A nanobody against bacterial glutaredoxin-3

Our target was glutaredoxin-3, a small bacterial redox protein. The site lay across several loops and parts of the neighbouring helices, and it offered hydrophobic side chains, arginines and exposed backbone.

The target had this sequence: MARDVTVYTTSTCPHCSHVKEFLSQKGVRFKEFNVADDERARDEMVRKTGRMAVPTIIVDGHVVVGFNRSELEKLLMQ

The binder, a nanobody, started as: QVQLQESGGGLVQAGGSLRLSCTTSGLTSSINIISWFRQAPGEEREFVGAINLKFDFLDYADSVKGRFTISRDNAKNTFYLQMNSLKTEDTAVYYCAASSEPFTYGGEGYDYWGQGTQVTVSS

Every structure and outcome here was computed from models of the interface, and none was measured. Residues are numbered sequentially along each chain, without an antibody numbering scheme.

In the starting model, the binder's CDR3 loop set F103 among target residues T10, V35, A36, R42, M52 and V54. Beside it, T104 paired backbones with target M52 and V54, and E108 hydrogen-bonded to target H15. From CDR2, F55 rested on target R42 and M52, and F57 on target V46, R51 and M52. Binder D59 made a salt bridge to target R51, which framework residue F47 also touched. A script chose the mutations, and each mutant was built on and compared with the best so far, the working design.

We began with N52Q+F57M, which was predicted to make the binder inferior to the starting design. In CDR2, N52 had only grazed target M52, whereas F57 had covered target V46, R51 and M52. The mutant could not be placed reliably. Trading a flat ring for a flexible chain seemed the likelier cost, though the mutations were not separated.

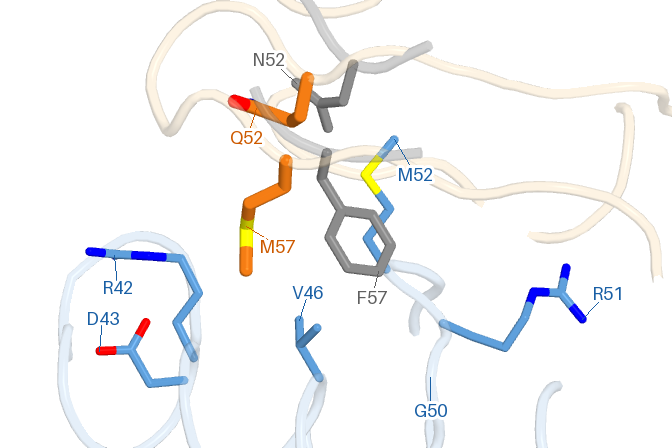
F57M and N52Q near target V46, R51 and M52, with old side chains gray, new ones orange and target residues blue. Throughout, dashed lines are the polar contacts of just the one model drawn; the text counts only contacts that most of the models share.

For D59F+T104Y, predicted affinity was far lower, and the model settled on no clear arrangement. Phenylalanine could replace neither the salt bridge from D59 to target R51 nor its hydrogen bond to the target's M52 backbone. A bulky tyrosine at 104 may also have crowded the pairing between the two backbones.

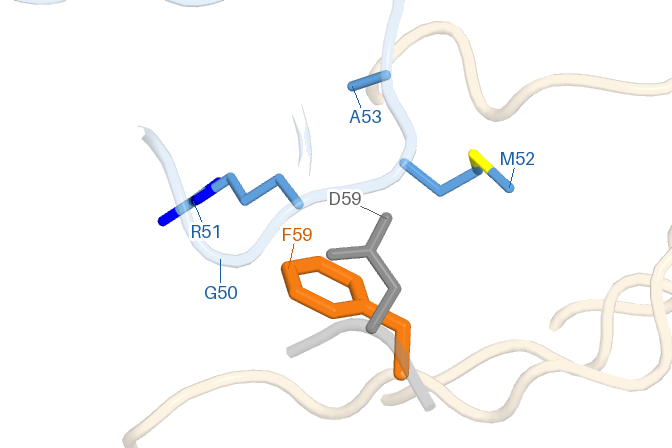
D59F beside target G50, R51, M52 and A53.

With G106Y+G109M, the modelled interaction benefited. Neither CDR3 glycine had kept a steady contact. Now Y106 lay against target H15 and P55 and hydrogen-bonded to the backbone of F67, while M109 met target P14. Binder Y105 also gained hydrogen bonds to the target backbone at V65 and G66. The added side chains apparently covered unused surface, and this became the working design.

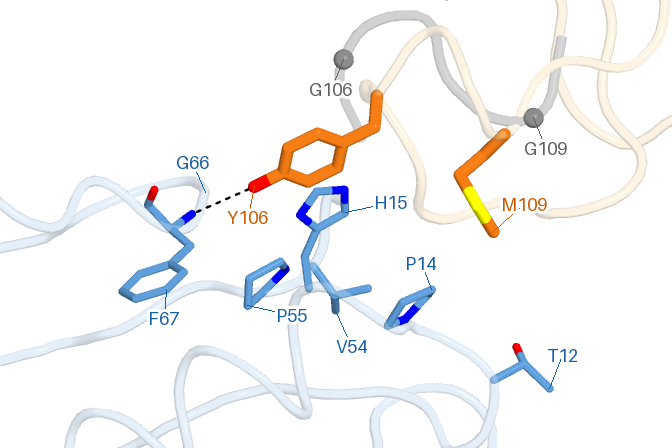
G106Y and G109M with target P14, H15, P55 and F67.

F103N+Y105R brought a large loss in computed affinity. F103 had filled a mostly hydrophobic pocket, and Y105 had lain along target A53, V65 and G66. No trustworthy complex emerged, but a small polar asparagine would probably fill that pocket poorly, and arginine added positive charge to a site already carrying some.

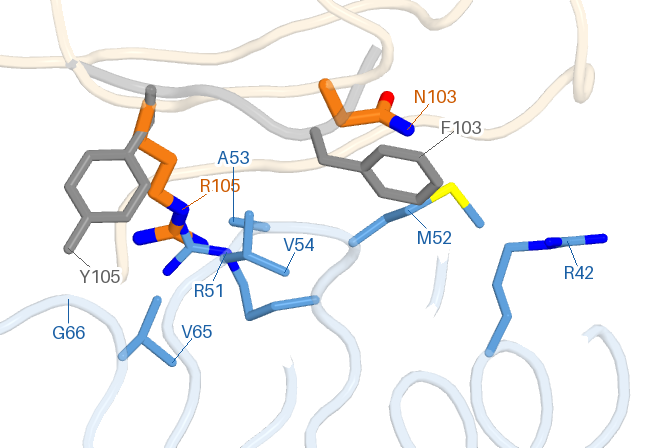
F103N and Y105R, laid onto the earlier design's pose, near target R42, M52, V54 and V65.

Under Y105W+E108Y, expected affinity moved sharply downward. Tryptophan lacked the hydroxyl of Y105, a plausible partner for the target backbone, and tyrosine replaced the carboxylate that had bonded to target H15. Two larger rings may have crowded CDR3, although the mutant's position was too uncertain to tell.

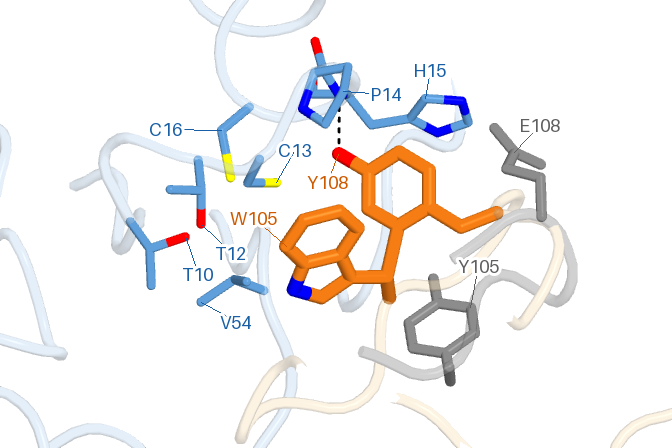
Y105W and E108Y, with target T12, P14, H15 and V54.

Y105P+E108D was predicted to make the binder superior to the working design. Proline gave up the tyrosine's contacts and merely brushed target V54, and the shorter aspartate lost the bond to target H15. However, binder F103 now reached target M45, while losing a backbone bond to V54, and T104 gained hydrogen bonds to the target's M52 backbone. Perhaps proline's rigid ring held the loop in a useful shape. Both mutations were carried forward.

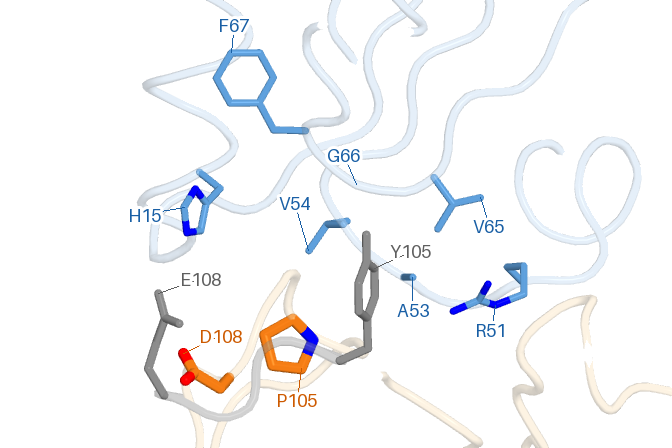
Y105P and E108D near target H15, V54, V65 and G66.

For F57M+F103W, computed affinity was far lower, with no dependable placement. F57 had covered target V46, R51 and M52, and F103 had sat in the pocket that now included target M45. Tryptophan kept the aromatic character but may have been too large, while methionine again removed the ring at 57.

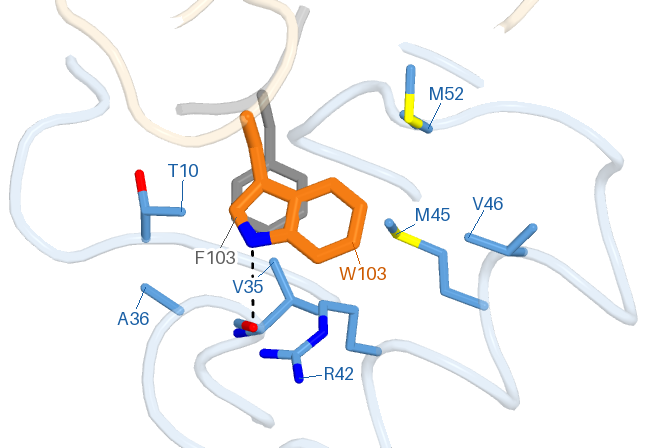
F103W among target T10, V35, R42, M45 and M52.

With F103W+Y106D, the predicted interaction suffered badly, and the new contacts could not be resolved. Besides enlarging the pocket residue, this removed a ring that had lain against target H15, G66 and F67. A short, charged aspartate would probably cover that surface poorly, so either mutation could have been responsible.

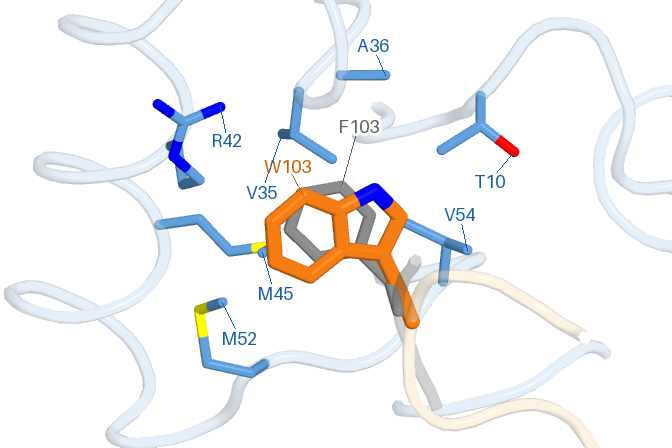
F103W with target V35, A36, M52 and V54.

F57H+E101D gave a large loss in modelled affinity and no convincing complex. Histidine kept a ring at 57, but a more polar one, facing the target's hydrophobic V46 and M52. In CDR3, E101 had hydrogen-bonded to target T12, and aspartate, one carbon shorter, may have fallen out of reach.

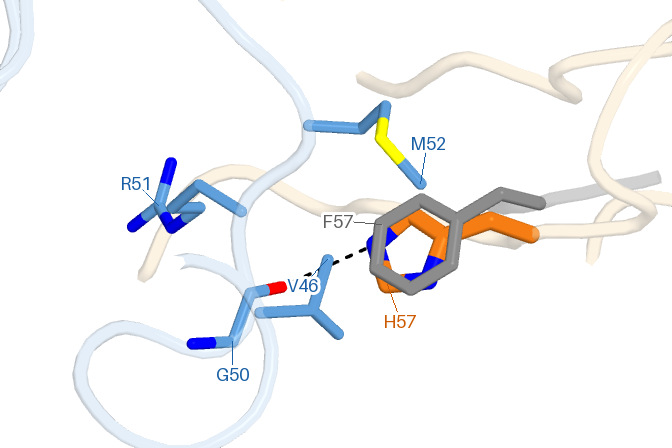
F57H beside target V46, G50, R51 and M52.

Under F55K+F103W, predicted affinity fell steeply, and the binding geometry was left uncertain. F55 had leaned on target R42 and M52, so lysine would have brought a positive charge close to an arginine. Tryptophan at 103 had again accompanied a large loss, which suggested a size limit, although it had always come with another mutation.

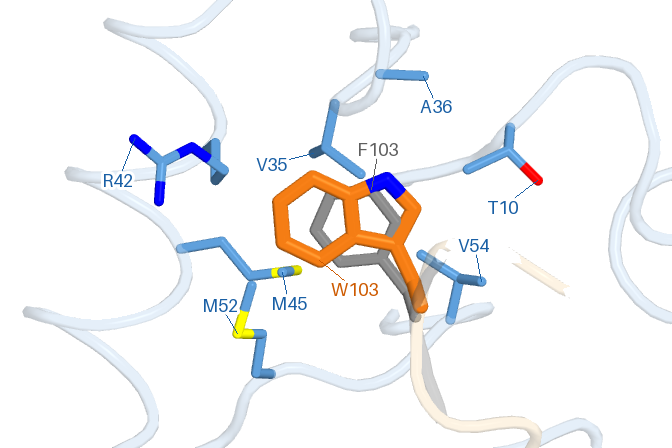
F103W surrounded by target T10, A36, R42 and M52.

F57W+Y106P was expected to leave the binder inferior to the working design. W57 kept target V46 and M52 but lost R51. P106 touched target H15 and P55, without the tyrosine's hydrogen bonds to V54 and F67; proline has neither a backbone NH nor a hydroxyl. Elsewhere, binder F47 met target R51 and D108 bonded to target H15, but contacts with target T12 and M45 disappeared. The gains apparently did not cover the losses.

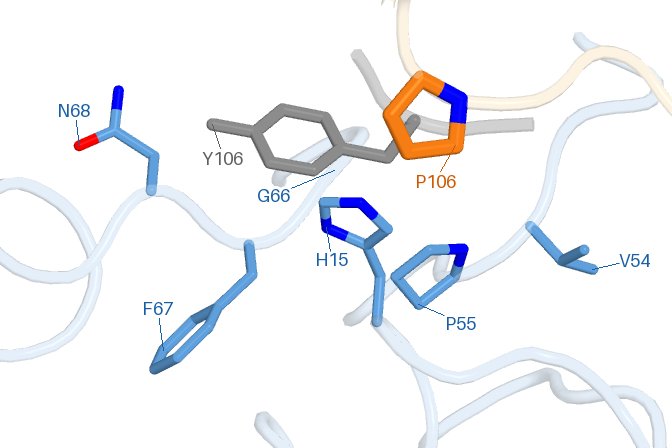
Y106P near target H15, V54, P55 and F67.

For F57W+D59P, predicted affinity was far lower. The binder shifted, with W57 lying against target R42, V46 and M52 and hydrogen-bonding to D43. P59 touched only target V46, so the salt bridge to R51 was gone. Binder I33, F47 and A50 found new contacts, while F55, E101 and T104 each lost ground. I would infer that D59 had helped hold the binder in register, and that fresh contacts were a poor substitute.

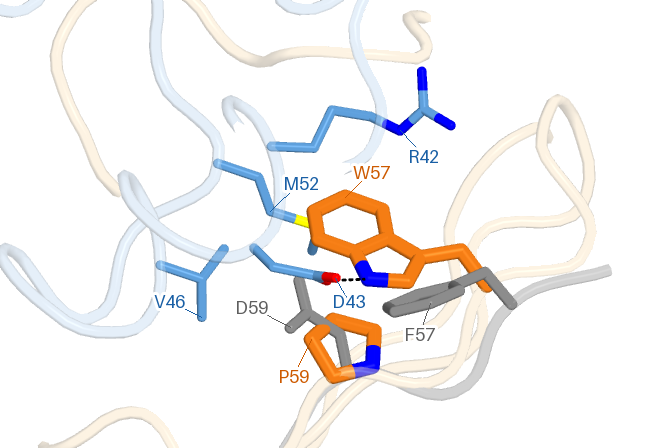
F57W and D59P, with the old binder laid onto the new pose, near target R42, D43, V46 and M52.

With F55Y+M109I, the computed interaction suffered greatly, and no reliable structure resulted. Tyrosine added only a hydroxyl to the ring beside target R42 and M52. Isoleucine put a shorter, branched chain where methionine had reached target P14. Both changes looked modest, and the earlier contacts did not explain so large a drop.

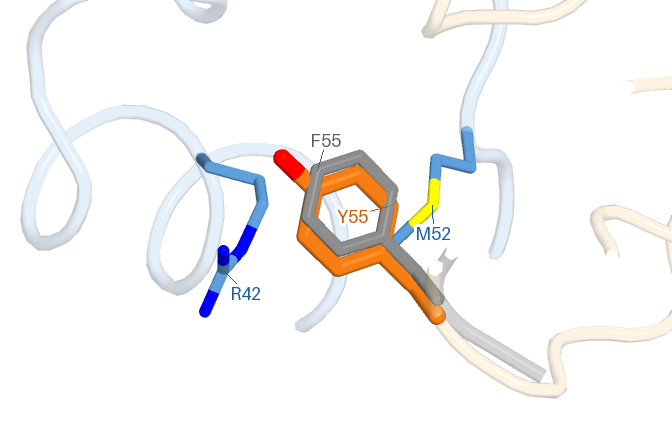
F55Y beside target R42 and M52.

F103L+P105R produced a large loss in expected affinity, without a credible docking position. Leucine was hydrophobic but lacked the broad, flat face that F103 had offered the pocket. P105 had scarcely met target V54, so any cost there may have come from a looser loop or from arginine's charge.

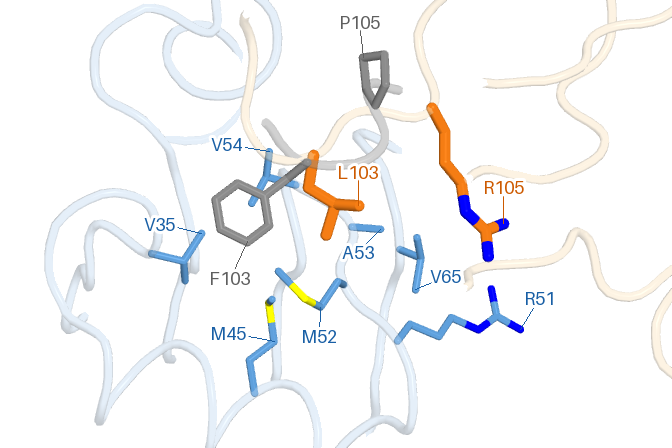
F103L and P105R with target V35, M45, R51, M52 and V54.

Under F57V+Y106I, modelled affinity moved far downward, and the binder's placement was unclear. Branched aliphatic chains replaced the ring over target V46, R51 and M52 and the ring beside target H15, G66 and F67. Hydrophobicity alone seemed insufficient in at least one of these places.

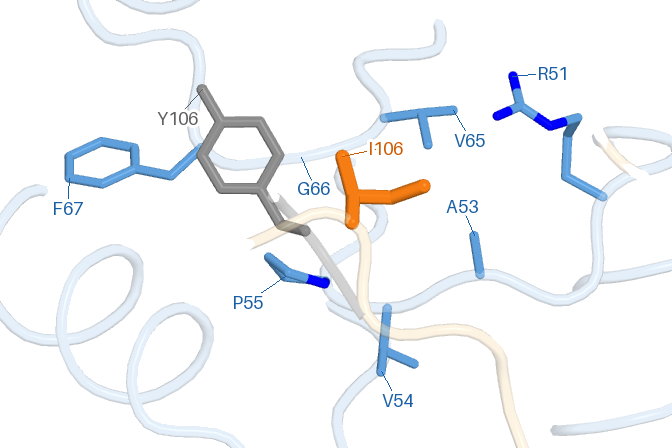
Y106I near target V54, P55, G66 and F67.

F55Y+G107D was predicted to make the binder far superior to the working design. Y55 kept the same target partners, R42 and M52, and in CDR3, D107 made no lasting contact, just like the glycine. Elsewhere, the backbone of framework Y60 bonded to target R51, Y106 reached target P55, and D108 bonded to target H15. Contacts with target M45 and A53 were lost, as was the backbone bond from Y106 to target V54. Aspartate may have acted by reshaping the loop. Since F55Y had also appeared in a much poorer mutant, its companion seemed to matter, but neither mutation was isolated. Both were kept.

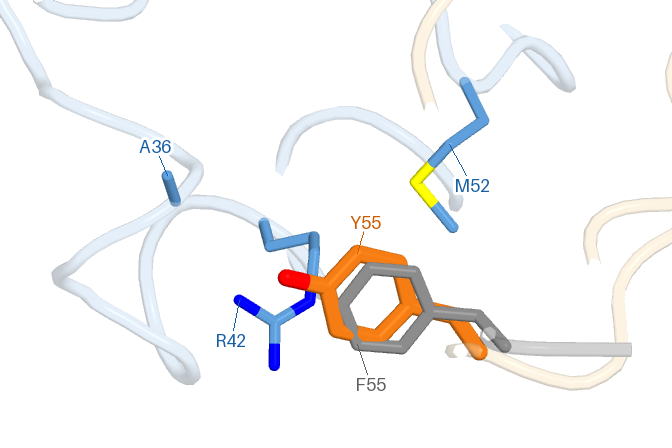
F55Y with target A36, R42 and M52.

For D59Y+F103N, computed affinity was far lower, and the model offered no firm arrangement. Tyrosine removed the negative charge paired with target R51, and asparagine removed the ring from the pocket, plausibly weakening the hold of CDR2 and CDR3 together.

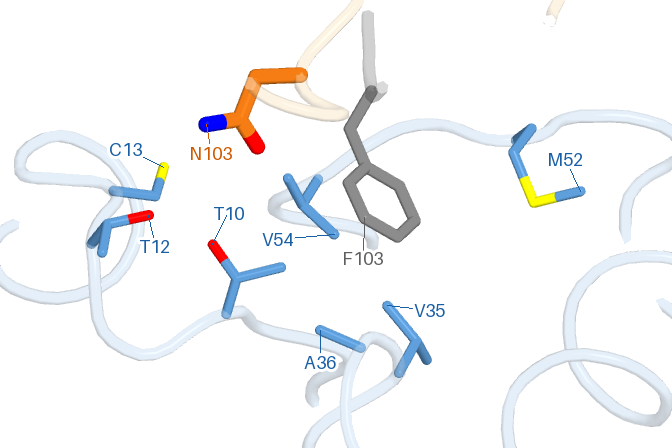
F103N, laid onto the earlier design's pose, among target T10, V35, A36, M52 and V54.

The best design overall therefore carried F55Y+Y105P+G106Y+G107D+E108D+G109M. Its interface was modelled with confidence, and its predicted binding was far better than the starting design's.

Its sequence was: QVQLQESGGGLVQAGGSLRLSCTTSGLTSSINIISWFRQAPGEEREFVGAINLKYDFLDYADSVKGRFTISRDNAKNTFYLQMNSLKTEDTAVYYCAASSEPFTPYDDMYDYWGQGTQVTVSS

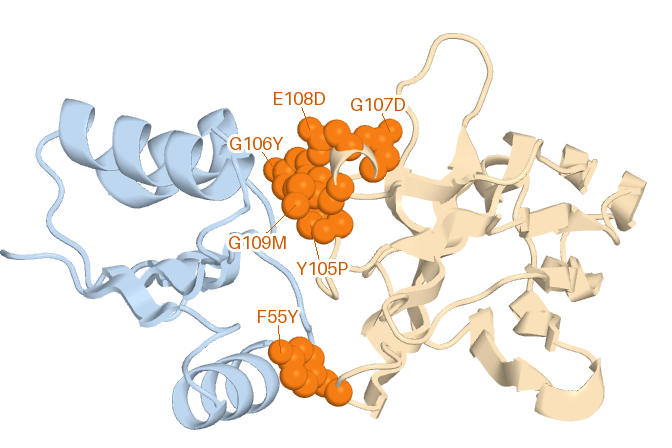
The whole final complex, with the target pale blue, the binder pale orange and side chains that differ from the start as orange spheres.

So what did this target want? The predictions favored phenylalanine at binder position 103 for the pocket, phenylalanine at 57 over target V46, R51 and M52, and aspartate at 59 opposite target R51. They favored keeping T104, whose backbone paired with the target's, and an aromatic ring at 55 against target R42 and M52. Tyrosine at 106 extended the interface toward target P55 and F67, while acidic residues at 101 and 108 supplied hydrogen bonds to target T12 and H15. Proline at 105, aspartate at 107 and methionine at 109 arrived in favorable pairs, though none held a steady contact in the final model, so their role may have been loop shape.

The predictions disfavored mutants that resized or polarized the side chains at 57 and 103, removed the charge at 59, replaced the tyrosine at 106, or put positive charge at 55 or 105. Because mutations came in pairs, each warning remained an inference. On the whole, the models favored preserving the central rings, the salt bridge and the backbone pairing, and adjusting CDR3 around them.